Interviewer: The target is the DUF2249 domain-containing protein from Campylobacter.

Target sequence: MSDFFKDAEQFNAEGATVPFYRYSEGGVNFVGFDSRPCVLPEPMINALVAIKFANQNTKIVMVNHKFPAGLIPKIEEQFDVEREDLEGGAVKMTFSLKQGADVKNVDTSLCH

Starting minibinder: NLFKKAKKLIKKLLRKLEKGEPNPRKAIKKFIKKMSKVKKDVEKEIEENPTESLSDLELILKFLIRFLKKNIDNIKAIIVILKIIISILSDMQ

The two are predicted to dock like this:
């Protein structure tokens, strides 16, 4: 269990390689996961699975061993990206769906 | 090129599974055999011409083979993974 999601409800998402967590803070829902122990391609896989849970009231949290530079170009048209630096070069990323955006548009980019 | 070869095999398996392959376990085992050979070719190429992209490809193929062996009966999860890996490989070209 990740120390970032200690009190959150754990669930398994199809295609994910790590547990996912859901919780609420301040009227906002969150789906999060911790990819720090993962290696390529798992962090990218888990992130792309996770963003399918986003909506206008649900944000995605990704904890990773480094800034996920390869992910950002894939999602930045649909998501606002927040970054919190952690120890050792690790990061806690928060992805918020832009107003009016729809996660279905990300699916079409996965088919290239 | 080894990236194109890997991507072609992955797309072929994805199409079979999405069309409702009657024996998906056999198709997946056959894919694992073919991809294991591609992975060995990648390992040999790294020894001759080490690049970061070839090292990344090796890691991706290693993960895919392991995932399919462990999750051979979870066709929905396999389809998700195949789509994502195709996208990752396409970005590396």
């Amino acid at each position: 269990m990740s120390d970032f999601f200690k009190d959150a409800e754990q669930f398994n998402a199809e295609g994910a390689t790590v547990p996912f967590y859901r919780y609420s803070e301040g009227g906002v829902n969150f789906v999060g996961f911790d990819s720090r122990p993962c290696v390529l391609p798992e962090p990218m896989i888990n992130a792309l699975v996770a963003i399918k849970f986003a909506n206008q009231n649900t944000k995605i949290v990704m904890v990773n061993h480094k800034f996920p530079a390869g992910l950002i170009p894939k999602i930045e048209e649909q998501f606002d990206v927040e970054r919190e630096d952690l120890e050792g070069g690790a990061v806690k990323m928060t992805f918020s769906l832009k107003q009016g955006a729809d996660v279905k548009n990300v699916d079409t980019s996965l088919c290239h | 090129n080894l990236f194109k070869k890997a991507k072609k095999l992955i797309k072929k398996l994805l199409r079979k599974l999405e069309k409702g392959e009657p024996n998906p376990r056999k198709a997946i085992k056959k894919f694992i055999k073919k991809m294991s050979k591609v992975k060995k070719d990648v390992e040999k190429e790294i020894e001759e011409n080490p690049t970061e992209s070839l090292s990344d490809l090796e890691l991706i193929l290693k993960f895919l083979i392991r995932f399919l062996k462990k999750n051979i009966d979870n066709i929905k999860a396999i389809i998700v993974i195949l789509k994502i890996i195709i996208s990752i490989l396409s970005d590396m070209q």

All structures and outcomes here are computed, not measured.

The first trial makes F63M, R66H and I84V in the binder. What happens?

Designer: Predicted affinity is far lower. On binder helix 3, F63 lay against target T17, P41, E42 and I45, and R66 formed a salt bridge with E42. On helix 4, I84 met target I45 and L48. The variant cannot be placed reliably, and no single substitution can be blamed.

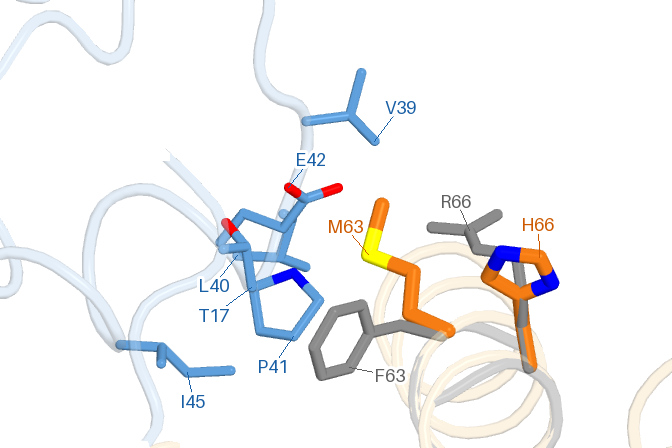
F63M and R66H overlaid on the earlier pose near target T17, P41, E42 and I45, with old side chains gray, new ones orange and target residues blue. Here and below, any dashes link polar atoms that lie close in one sampled model; the text follows the consensus of the predictions, so the two can differ.

Interviewer: Back on the starting design, what about K29R, E58K and V80I?

Designer: This comes out ahead in the prediction and becomes the best design so far. Positions 29 and 58 make no lasting target contact before or after. On helix 4, the larger I80 rests against target E14, where valine met G15, and binder I85 picks up target P41. Better packing may explain the gain, though no substitution is isolated.

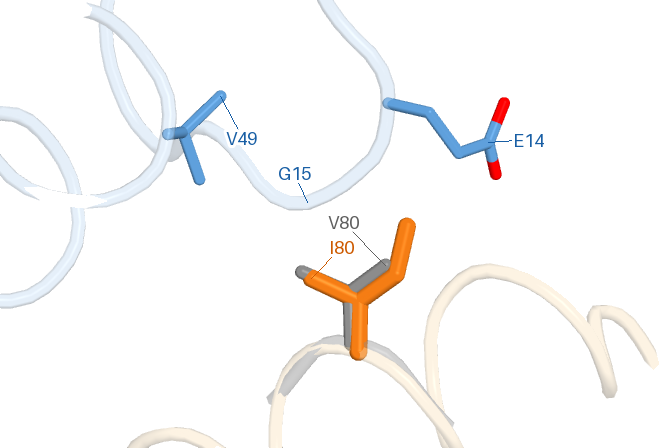
V80I beside target E14, G15 and V49.

Interviewer: Building on that, K11R and I88V?

Designer: The pair falls far behind in the prediction. Position 11, on helix 1, loses a glancing contact with target H112. V88 keeps target M44 and adds P41, but binder I80 and I81 lose target E14 and G15, respectively. The shorter side chain may change how helix 4 sits.

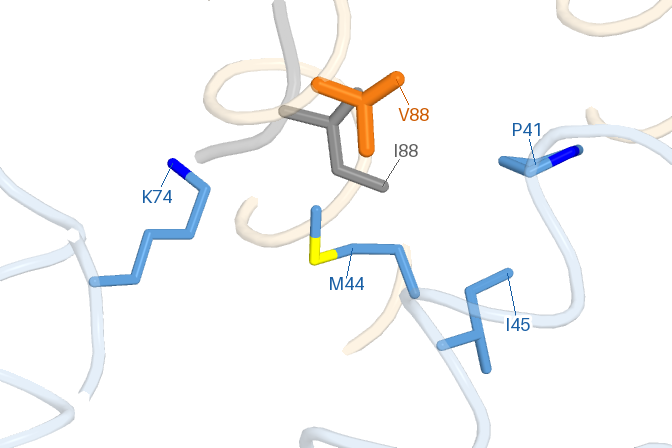
I88V near target P41 and M44.

Interviewer: What does F63I do alone?

Designer: It leaves predicted affinity much lower, with no dependable model of the complex. Isoleucine is still hydrophobic, so the broad phenylalanine ring probably matters for spanning target T17, P41, E42 and I45.

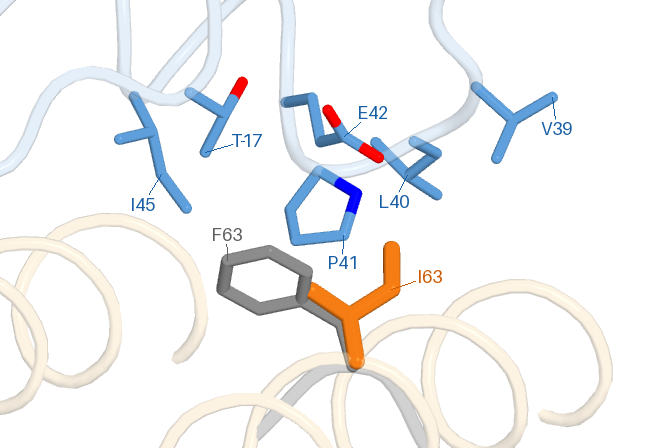
F63I overlaid on the earlier pose near target T17, P41, E42 and I45.

Interviewer: And F63S with S90Q and D91Y?

Designer: That lands far behind in the prediction, and its placement is uncertain. It removes the ring, the serine beside target H112, and the aspartate that paired with the positive charge of target K74. Given F63I, losing the ring could be enough.

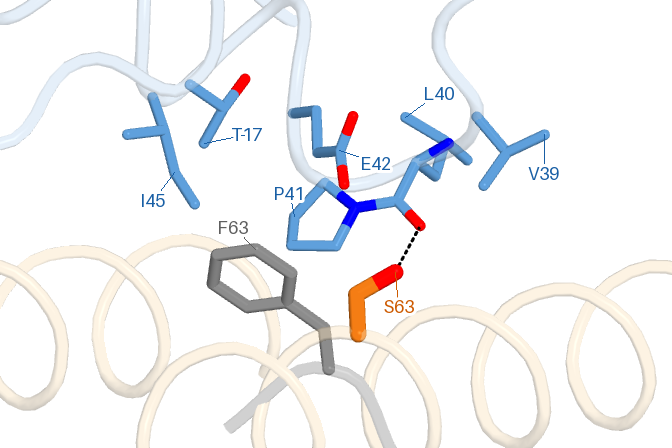
F63S with target T17, P41, E42 and I45.

Interviewer: How do D56A, I60T and A77Q fare?

Designer: Predicted affinity is far lower. A56 still meets target L40, and Q77, like alanine, only skims the target loop around G15. The smaller, more polar T60 just grazes target L40 and P41, which isoleucine covered. Binder I81 and I85 also lose target I45 and P41, respectively, so thinner hydrophobic packing is a likely cause.

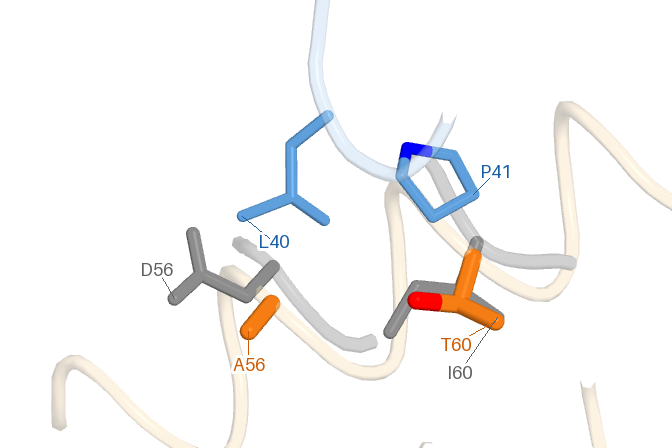
I60T and D56A beside target L40 and P41.

Interviewer: What about I85V, I88F and S90D, all on helix 4?

Designer: They come out far behind in the prediction. F88 spreads beyond target M44 to P41, I45 and L48, but V85 lets go of P41 and D90 only brushes target H112. The ring may fit poorly, or those losses may outweigh its wider reach.

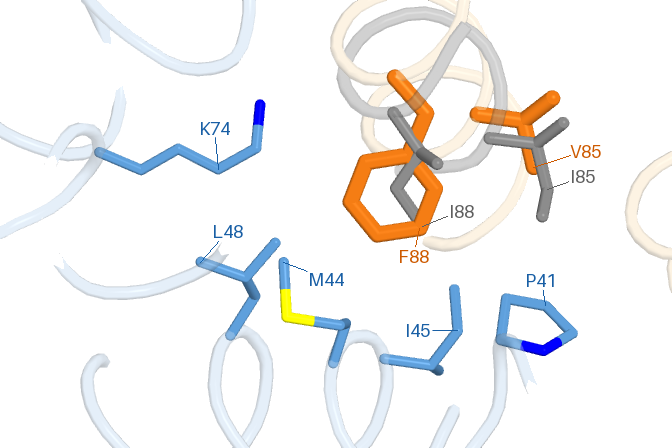
I88F and I85V near target P41, M44, I45 and L48.

Interviewer: And I84D by itself?

Designer: Predicted affinity is lower. Aspartate keeps target L48 but loses I45, although binder I80 gains target G15 and binder I85 gains target I45. Placing a charge against this hydrophobic target helix probably costs more than those contacts return.

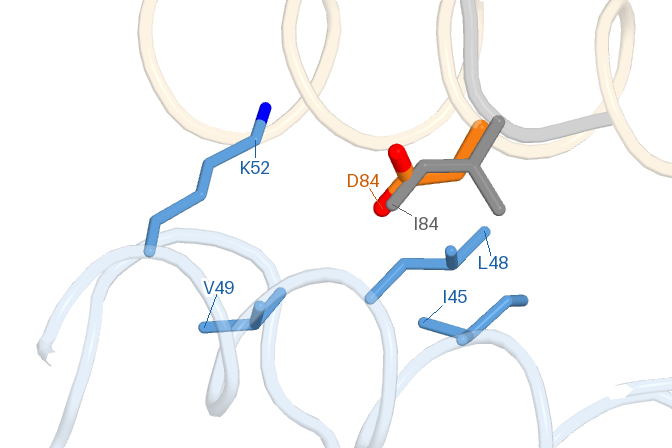
I84D facing target I45, L48, V49 and K52.

Interviewer: What comes of E52Q and L59Q, on helix 3?

Designer: Predicted affinity is higher, and both are carried forward. Position 52 has no stable target contact either way. Leucine 59 only grazed target L40 and P41, whereas glutamine lies against L40 and hydrogen-bonds to its backbone. That makes Q59 the likelier contributor, though the two changed together.

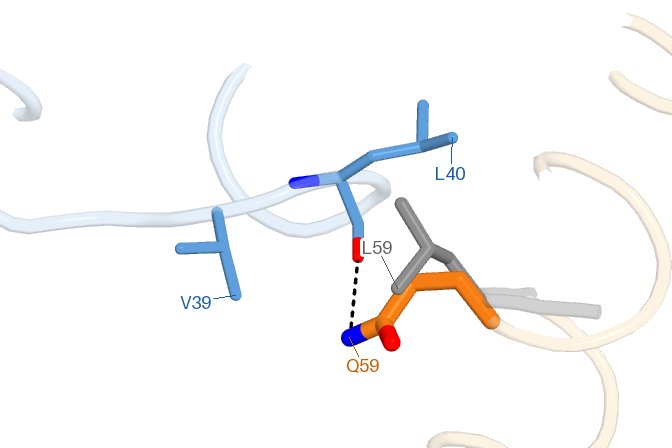
L59Q beside target V39 and L40.

Interviewer: Then Q59S?

Designer: It drops far behind the best design so far in the prediction. Serine keeps the hydrogen bond to target L40 but loses the packing, which suggests that glutamine's length matters and the bond alone is insufficient.

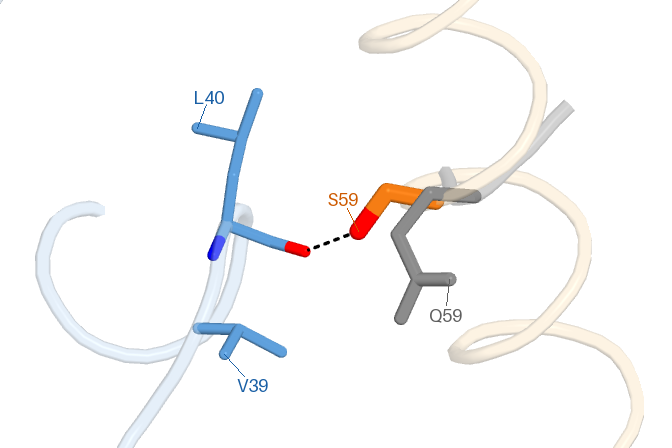
Q59S beside target V39 and L40.

Interviewer: What happens with I81Q and I84Q?

Designer: Predicted affinity is much lower, and no trustworthy binding arrangement emerges. The two isoleucines covered target G15, I45 and L48. Polar amides presumably suit that nonpolar surface poorly, since they give up water with few partners to replace it.

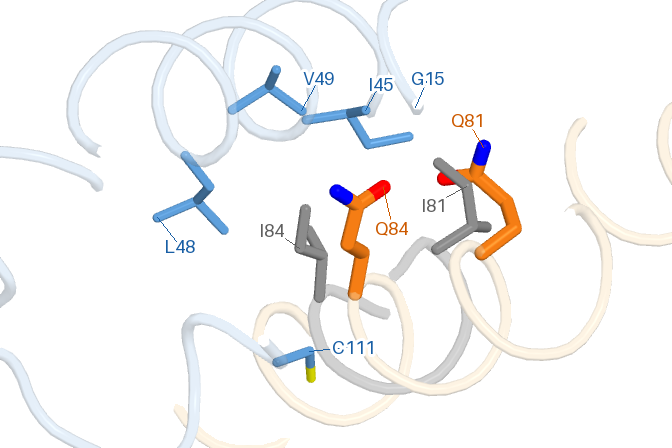
I81Q and I84Q with target G15, I45 and L48.

Interviewer: How about K11L, Q59N and I60W?

Designer: Together they fall far behind in the prediction. L11 has no lasting target contact, and N59 gives up target L40, merely brushing P41. W60 also leaves L40, lying across target P41, M44 and I45. Binder F67 gains target G15, but binder D56 loses L40 and binder S87 loses its hydrogen bond to target K74. Tryptophan's bulk may displace the binder, though shortening residue 59 was already costly alone.

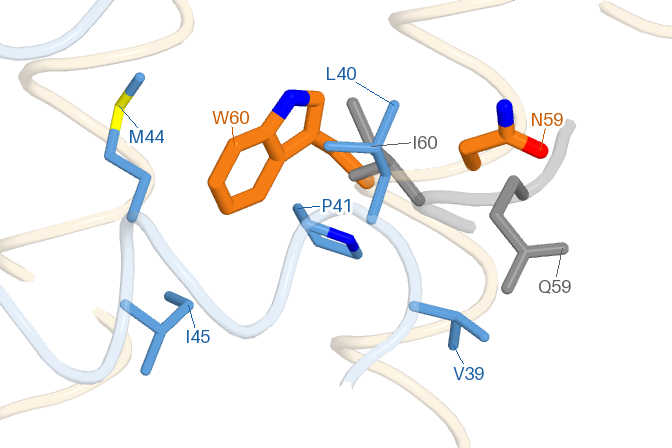
I60W and Q59N near target L40, P41, M44 and I45.

Interviewer: And Q59M with I60L?

Designer: Predicted affinity is far lower. Methionine loses the backbone hydrogen bond and only skims target L40 and P41, while L60 retains P41 alone. Both loosen the hold on L40, a plausible reason for the drop.

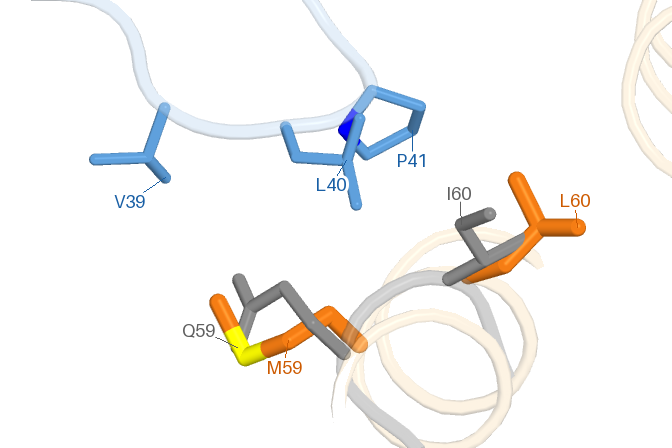
Q59M and I60L beside target V39, L40 and P41.

Interviewer: What do I84Y and S90G give?

Designer: A design far behind in the prediction. Tyrosine keeps target I45 and L48, adds V49 and L110, and hydrogen-bonds to the L48 backbone, while G90 loses only a faint contact with target H112. The contacts don't explain this result. Glycine may destabilize the helix, or tyrosine may fit with strain.

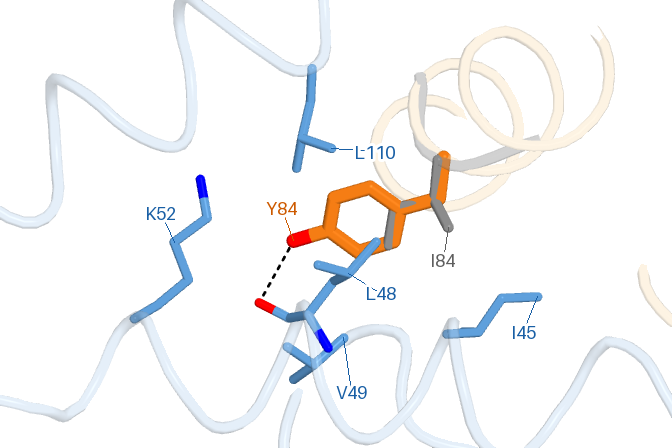
I84Y among target I45, L48, V49 and L110.

Interviewer: What about A77S and S90Q?

Designer: Predicted affinity is about unchanged, so neither is kept. S77 trades contact with target E14 for a hydrogen bond to the G15 backbone, and binder N74 loses its hydrogen bond to E14. These may cancel out. Position 90 still just grazes target H112.

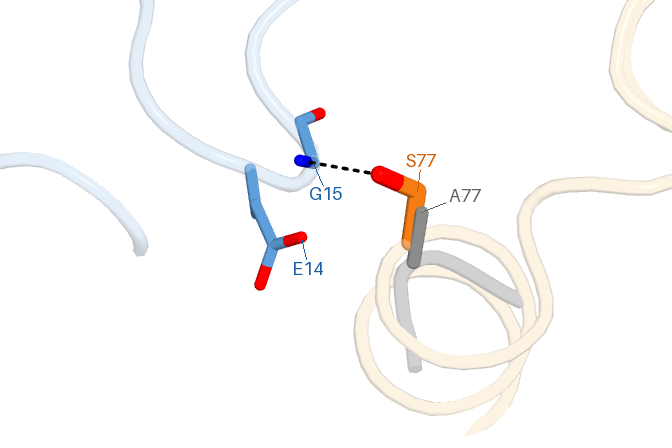
A77S beside target E14 and G15.

Interviewer: And I81V?

Designer: It comes out ahead in the prediction and joins the best design so far. Valine keeps target G15 and I45, and binder K83 gains target S109. Trimming one carbon while staying hydrophobic may let helix 4 settle more comfortably.

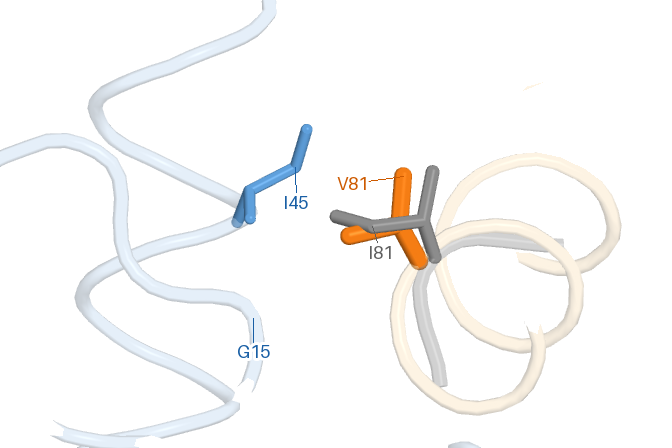
I81V against target G15 and I45.

Interviewer: How do N1S and E48K compare?

Designer: They come out level in the prediction and are not retained. Binder position 1, in a loop, and position 48, on helix 2, make no persistent target contact in either form. Binder K83 loses target S109 at no evident cost, so that contact probably doesn't explain the gain from I81V.

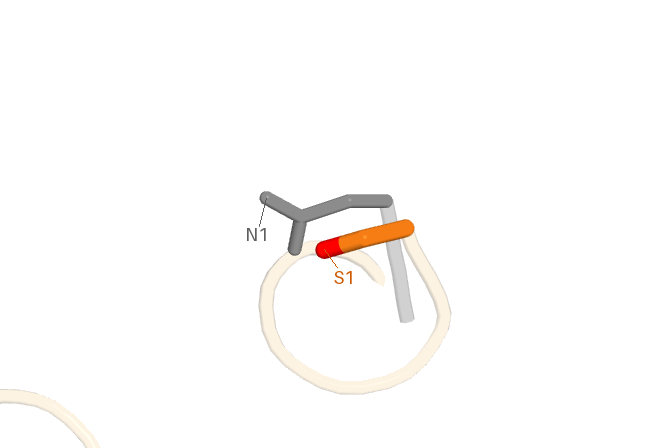
N1S, with no target residue near enough to draw.

Interviewer: What does D56E do?

Designer: Predicted affinity is essentially the same, and aspartate stays. Either acid rests against target L40. Binder Q59 loses its hydrogen bond to that residue, again suggesting that the bond is not glutamine's main contribution.

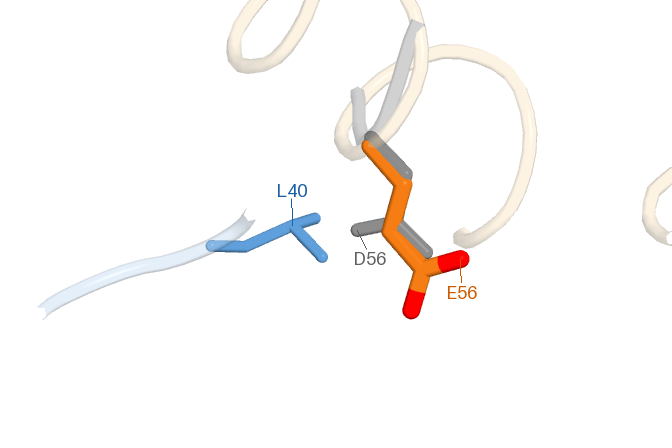
D56E beside target L40.

Interviewer: Which design is best overall?

Designer: The one carrying K29R, E52Q, E58K, L59Q, V80I and I81V. It comes out far ahead of the start in the prediction, with a confidently modelled interface.

Final sequence: NLFKKAKKLIKKLLRKLEKGEPNPRKAIRKFIKKMSKVKKDVEKEIEENPTQSLSDLKQILKFLIRFLKKNIDNIKAIIIVLKIIISILSDMQ

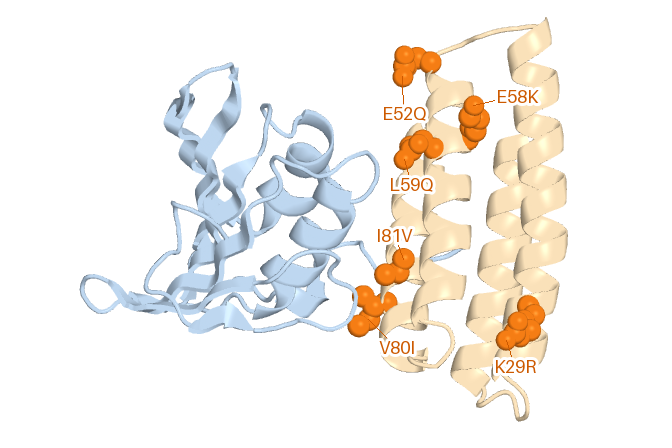
The final complex, with the target pale blue, the binder pale orange and side chains that differ from the start as orange spheres.

Interviewer: So what does this target want from a binder?

Designer: The predictions favor two helices fitted closely over target L40, P41, M44, I45 and L48. On binder helix 3, that means phenylalanine at 63, isoleucine at 60, and glutamine at 59, long enough to lie along L40. Either aspartate or glutamate serves at 56.

On helix 4, they favor branched hydrophobic side chains: valine at 81 and isoleucine at 80, 84 and 88. Alongside these, binder S87 and D91 offer target K74 a hydrogen bond and a salt bridge, though neither is tested alone.

They disfavor removing the ring at 63, shortening residue 59, and putting charged or polar groups against the target's hydrophobic patch. Designs with large aromatics at 60, 84 or 88 also fall behind, always alongside other substitutions, so touching more of the target does not guarantee higher predicted affinity.